Mutations in a minibinder against a DUF6265 protein

The target is a DUF6265 domain-containing protein from Gemmatimonadota.

Target sequence: MTPPRPSSFRRRLVRVALAAVAAIAGALPAQAQGTTSAPSPTLPVPAGDTTAVGRLPAWLAGCWESRTPTRVMTEIWMRPEGGLMIGGSRTVVRDVAREFEHLRLEATPAALTYVAQPGGRAATRFRASLVSDTLLVFEDPTHDFPQRIRYRRIRADSLVARIEGGEGATDRGFDFPMRRVSCDASP

Starting binder sequence: DEIERAKAALQDEFYDELIDLRFRYYSRAGDGGELDDDSYADMLEEMDRLMNEYERQLREVEE

Backbone model:
Amino acid sequence: MTPPRPSSFRRRLVRVALAAVAAIAGALPAQAQGTTSAPSPTLPVPAGDTTAVGRLPAWLAGCWESRTPTRVMTEIWMRPEGGLMIGGSRTVVRDVAREFEHLRLEATPAALTYVAQPGGRAATRFRASLVSDTLLVFEDPTHDFPQRIRYRRIRADSLVARIEGGEGATDRGFDFPMRRVSCDASP
Amino acid sequence: DEIERAKAALQDEFYDELIDLRFRYYSRAGDGGELDDDSYADMLEEMDRLMNEYERQLREVEE
């Protein structure tokens, strides 16, 4: 009982577009994932020569937590230095770690790019379309899901992260209200 | 509003189930490992079934 192999992942990826990104299988046949060398991060933007889009969001630096009765998500970001912010996330469900991501923000004079590596696997790149003191929007309209990542600062110690977009439900998404927490191990 | 709270609870449960599903598949691949094509297709099929059940439950909450 083996169904025929689909000619691509297109049909199945489209139907589960609300899933968090694992890999963009089938979404990148024209851009073979293994054909490019792993380039260095883009060179840092020189001091004092940035646009709002190319400016690293220092307010995101620190440690953040989103908590539900069953899930704890932690996200960390180093302070900006040399055109780069490095970060990571960990998701715990029912007291067991289930997922992590390596994250970074790369700035050039022309662009700010959000790079996510779920589980340390192949990177997905989202270009910033809005950068301000209260809102960050990163997009890849060719990605299956999410197509958009938002960080909205409510106060100095709280933000809402959101992932959204996908086939058939461009406004659907998931909100992760987060508060700033100490980066130290002691609660 | 009771309906909106019920929808939010369903969404949180659904997202937890997506996390658990991805974890089951990727834990077999090892750290940093990708899924082969067949395993990836199986995972997506299971996600599709999960999505259909979630959408059904949402409709029931709105009735």

All structures and outcomes here are computed predictions, not measurements, and real binding may differ.

Round 1 tests Y40A, and the predicted outcome is no real change in binding. Binder Tyr40, in helix 2, only grazes target Ala25, and alanine makes no lasting contact. Although the pose shifts, the ring apparently contributes little at this stage. The starting design remains the incumbent.

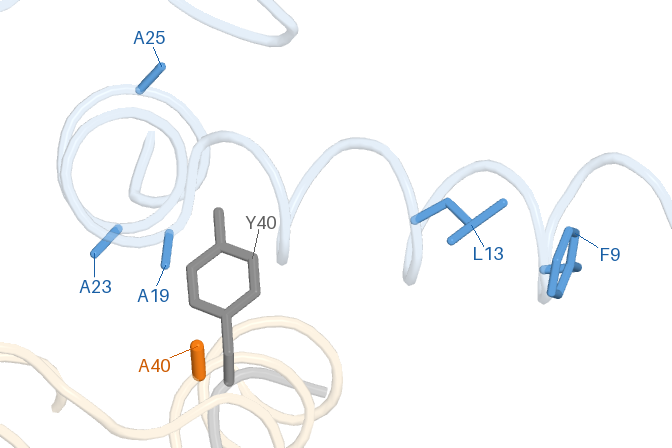
Y40A with target Phe9, Leu13, Ala19, Ala23 and Ala25, showing the old side chain in gray, the new in orange and the target's residues in blue. Each close-up shows one of several predicted models, with close polar atoms joined by dashes; the description keeps to bonds found in a majority of the models.

Round 2 combines F23Y and M47F, and modelling suggests better binding. In helix 1, binder Tyr23 rests against target Arg98 as the phenylalanine did. In helix 2, Met47 only brushed target Ala19, whereas Phe47 packs against target Phe145. The pose shifts, and binder Gln11 gains a hydrogen bond to the backbone of target Asp175, while binder Asp20 loses its salt bridge to target Arg98. The new aromatic pairing is a plausible source of the gain, but neither mutation is tested alone. Both are carried forward.

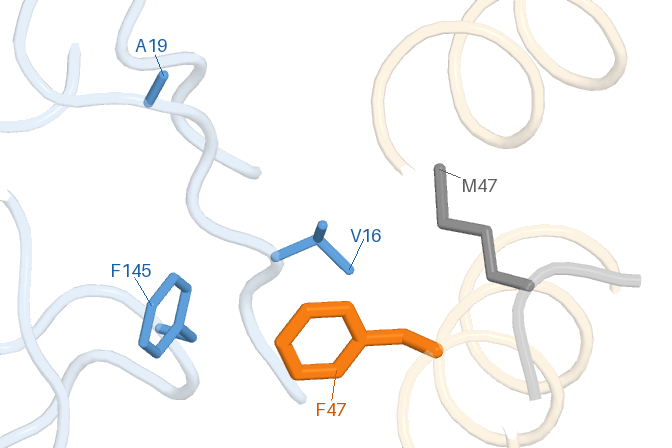
M47F with target Val16, Ala19 and Phe145.

Round 3 introduces Q11M, Y23F and Y40Q, which are expected to make the binder stick less tightly. Binder Met11 still lies against target Phe174 and Asp175, but lacks the amide that bonded to the backbone. Binder Gln40 gives up the contacts that Tyr40 makes in the incumbent with target Val14, Arg15 and Val16, while Phe23 stays on target Arg98. Either loss could explain the decline, which comes with a shifted pose. The incumbent stays.

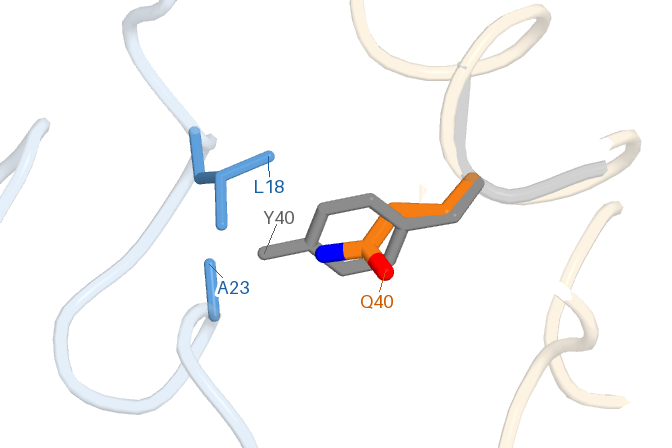
Y40Q with target Leu18 and Ala23, the old binder overlaid on the new pose.

Round 4 pairs Q11L with E55N; relative to the incumbent, predicted binding deteriorates sharply. The mutations remove the hydrogen bond from binder Gln11 to target Asp175 and the salt bridge from binder Glu55, in helix 2, to target Arg172. The variant cannot be placed reliably, so blaming either polar contact is an inference. The pair is dropped.

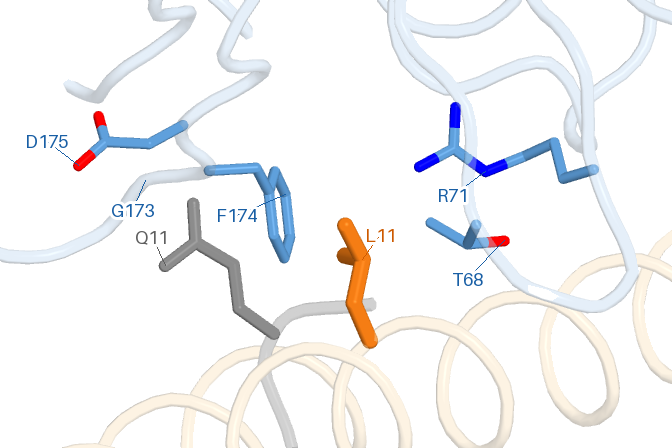
Q11L with target Thr68, Arg71, Gly173, Phe174 and Asp175.

In round 5, the computed outcome of E45T is no appreciable change in binding. Binder Glu45, in helix 2, hardly reaches target Ser7, and threonine finds no regular partner. Contacts appear elsewhere, including binder Tyr15 against target Ala25, but bring no evident benefit. The mutation is not kept.

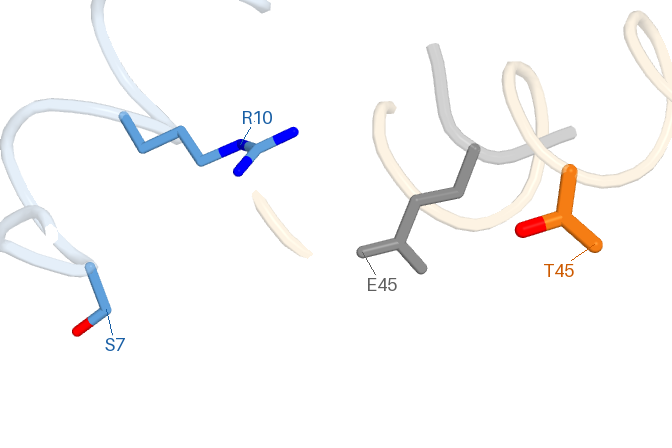
E45T with target Ser7 and Arg10.

In round 6, modelling L44K suggests better binding. Binder Leu44, in helix 2, lay against target Val14; lysine instead touches target Val16 and forms a salt bridge with target Asp144. Binder Met51 also comes to rest on target Phe145. Lysine probably suits this site because its hydrocarbon stem can still pack while its charged tip reaches the acidic side chain. This variant becomes the incumbent.

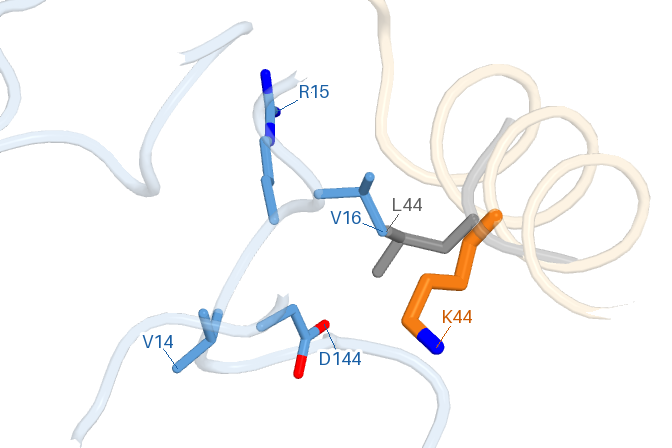
L44K with target Val14, Arg15, Val16 and Asp144.

Round 7 brings Q11N, Y15A and E55V, which are predicted to make the binder stick more tightly. Binder Asn11 preserves the hydrogen bond to the backbone of target Asp175 with a shorter amide. Binder Ala15 gives up the tyrosine's contacts with target Ala19, Ala20 and Arg71 but still meets target Phe174 and Phe176. Binder Val55 loses the salt bridge to target Arg172, while packing against it and target Asp171.

Elsewhere, binder Phe14 regains contact with target Phe174, and binder Asp20 and Asp48 form salt bridges with target Arg98 and Arg172, respectively. Smaller side chains may let the helices settle more favorably, although their contributions cannot be separated. All three are carried forward.

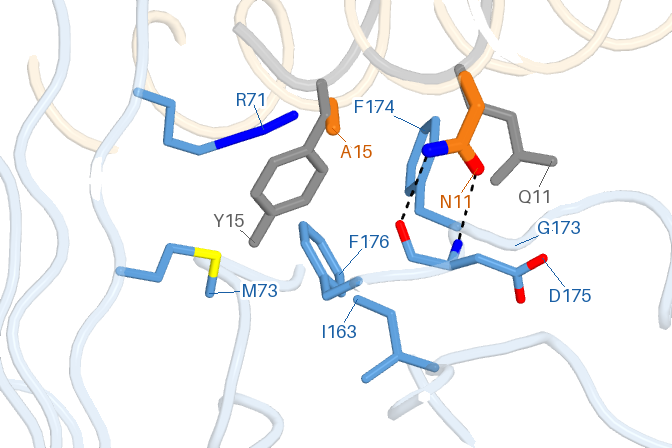
Y15A and Q11N with target residues including Arg71, Phe174, Asp175 and Phe176.

Round 8 tests I3V; relative to the incumbent, predicted binding is essentially unchanged. Neither side chain at this position, near the start of binder helix 1, holds a contact with the target, which probably explains the result. Ile3 is retained.

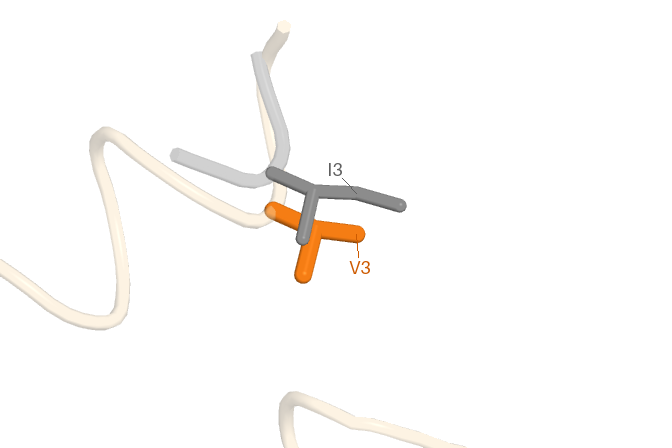
I3V, with no target residue close enough to draw.

Round 9 combines N11F, D20Y and R22K, and the predicted outcome is a large loss of binding. In the incumbent's helix 1, Asn11 bonds to the backbone of target Asp175, Asp20 pairs with target Arg94 and Arg98, and Arg22 pairs with target Glu99. Lysine conserves the positive charge, but the aromatic replacements remove an amide and a negative charge while adding bulk. These are possible causes only, since no dependable pose emerges. The incumbent stands.

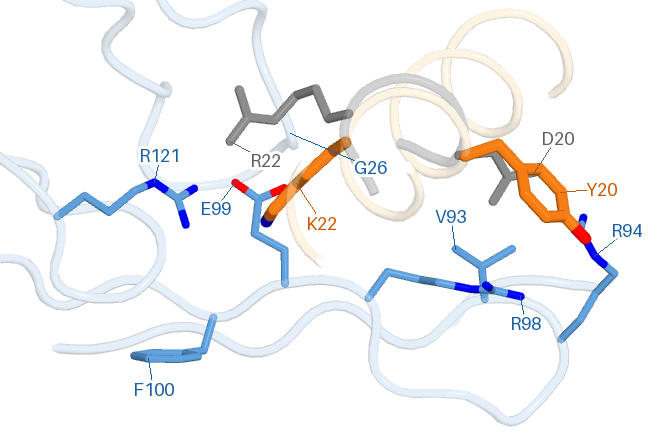
R22K and D20Y overlaid on the earlier design's pose, with target residues including Arg94, Arg98, Glu99 and Arg121.

In round 10, modelling R22V, Y26D and F47T suggests poorer binding. Binder Val22 touches target Val16 but cannot keep the salt bridge to target Glu99. Binder position 26 trades packing against target Arg121 for a salt bridge with target Arg15, and binder Thr47 loses contact with target Phe145. In the shifted pose, binder Asp48 also parts from target Arg172. The new contacts seemingly fail to make up for the old, and none of the mutations is kept.

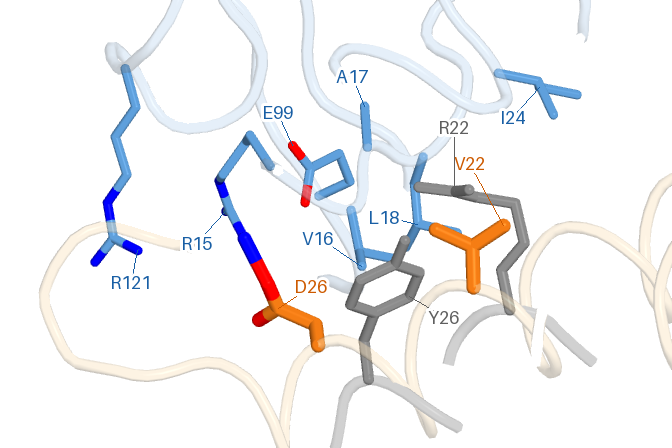
R22V and Y26D with target residues including Arg15, Val16, Glu99 and Arg121.

Round 11 introduces A15E, K44L and F47E, which are expected to make the binder stick far less tightly. No reliable pose is found, so the explanation rests on the incumbent's contacts. Binder Ala15 faces target Phe174 and Phe176, and binder Phe47 faces target Phe145, surfaces where burying a carboxylate is likely to be costly. Binder Leu44 also cannot form the salt bridge to target Asp144. The variant is set aside.

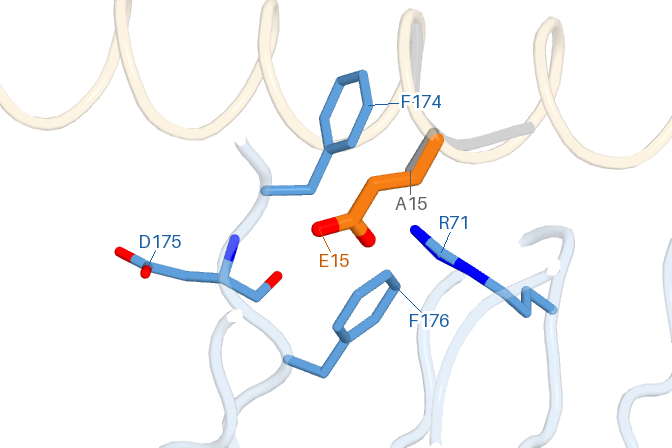
A15E overlaid on the earlier design's pose, with target Arg71, Phe174, Asp175 and Phe176.

Round 12 pairs N11S with F47A; against the incumbent, predicted binding deteriorates. Binder Ser11 only skims the target and no longer bonds to the backbone of its Asp175, while binder Ala47 leaves target Phe145. Binder Asp12 also loses its salt bridge to target Arg71. Both replacements may be too short for their sites, and neither is adopted.

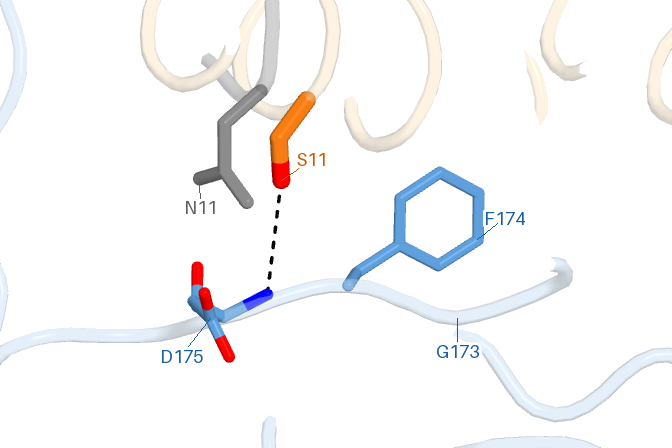
N11S with target Gly173, Phe174 and Asp175.

In round 13, the predicted outcome of A6R is no real change in binding. This position in binder helix 1 has no persistent target contact as alanine or arginine, so the added charge apparently goes unused. Ala6 stays.

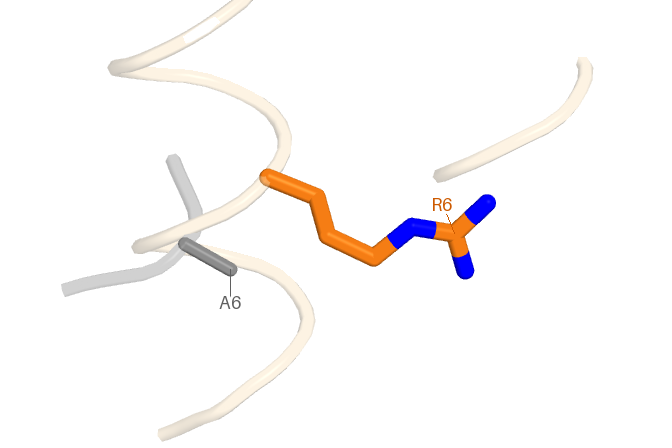
A6R, with no target residue near enough to show.

In round 14, modelling D37P suggests about the same binding. Binder Asp37, in helix 2, lies against target Arg15, and proline gives up that contact, implying that it matters little. The incumbent is retained.

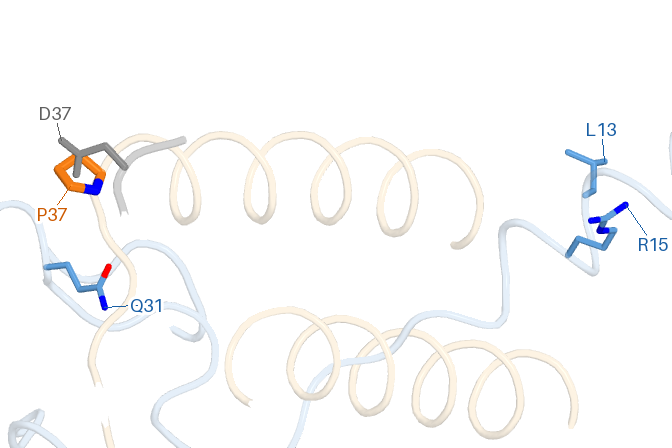
D37P with target Leu13, Arg15 and Gln31.

Round 15 brings Y23L, Y40G and D48E, which are predicted to make the binder stick less tightly. Binder Leu23 still meets target Arg98 and adds target Glu99, and binder Glu48 keeps the salt bridge to target Arg172. Binder Gly40, however, loses the tyrosine's hydrogen bond to target Asp144. The pose shifts, and binder Ile19 comes away from target Thr91, Val93 and Arg98. These losses could account for the decline, though no single mutation can be blamed. The incumbent stays.

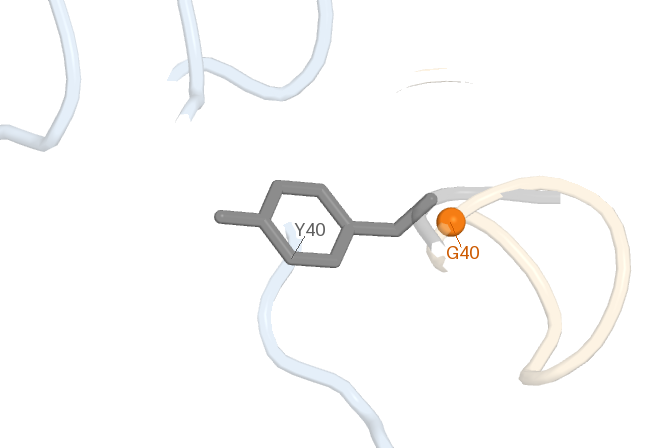
Y40G, the old binder overlaid on the new pose, with no target residue close enough to draw.

The best design overall is that of round 7, carrying Q11N, Y15A, F23Y, L44K, M47F and E55V. It is predicted to bind far better than the starting design, with a confidently modelled interface.

Final binder sequence: DEIERAKAALNDEFADELIDLRYRYYSRAGDGGELDDDSYADMKEEFDRLMNEYVRQLREVEE

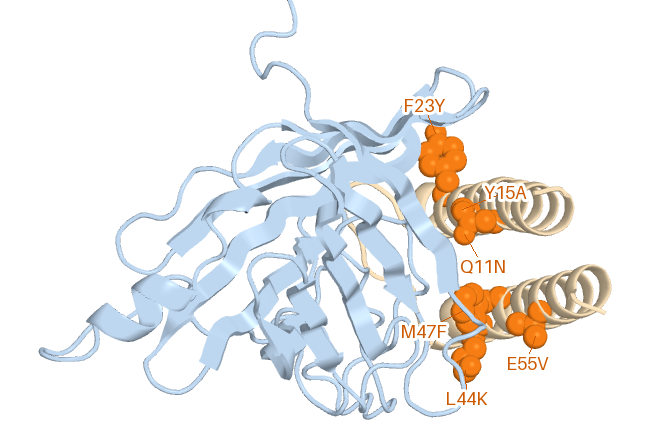
The whole final complex, with the target in pale blue, the binder in pale orange and side chains that differ from the start as orange spheres.

The predictions favor a binder that covers the target's phenylalanines with nonpolar side chains. Binder Phe14, Ala15, Leu18, Met51 and Tyr54 gather around target Phe174, with alanine sufficient at position 15, and an aromatic ring at binder position 47 meets target Phe145. At binder position 11 they favor an amide, asparagine or glutamine, that can bond to the backbone of target Asp175. The preferences at positions 11, 15 and 47 are inferred from combined mutations.

Around this patch, the favored design matches the target's charges. Binder Lys44, opposite target Asp144, is the only gain traced to a single mutation. Binder Asp12, Asp16, Asp20 and Asp48 meet target arginines, while binder Arg22 and Arg59 pair with target Glu99 and Asp171. Binder positions 3, 6, 37 and 45 tolerate the substitutions tried. The predictions argue against combinations that replace the amide at binder position 11, shrink Phe47, put acidic groups against the phenylalanines, or pull binder Ile19 off the target's strands.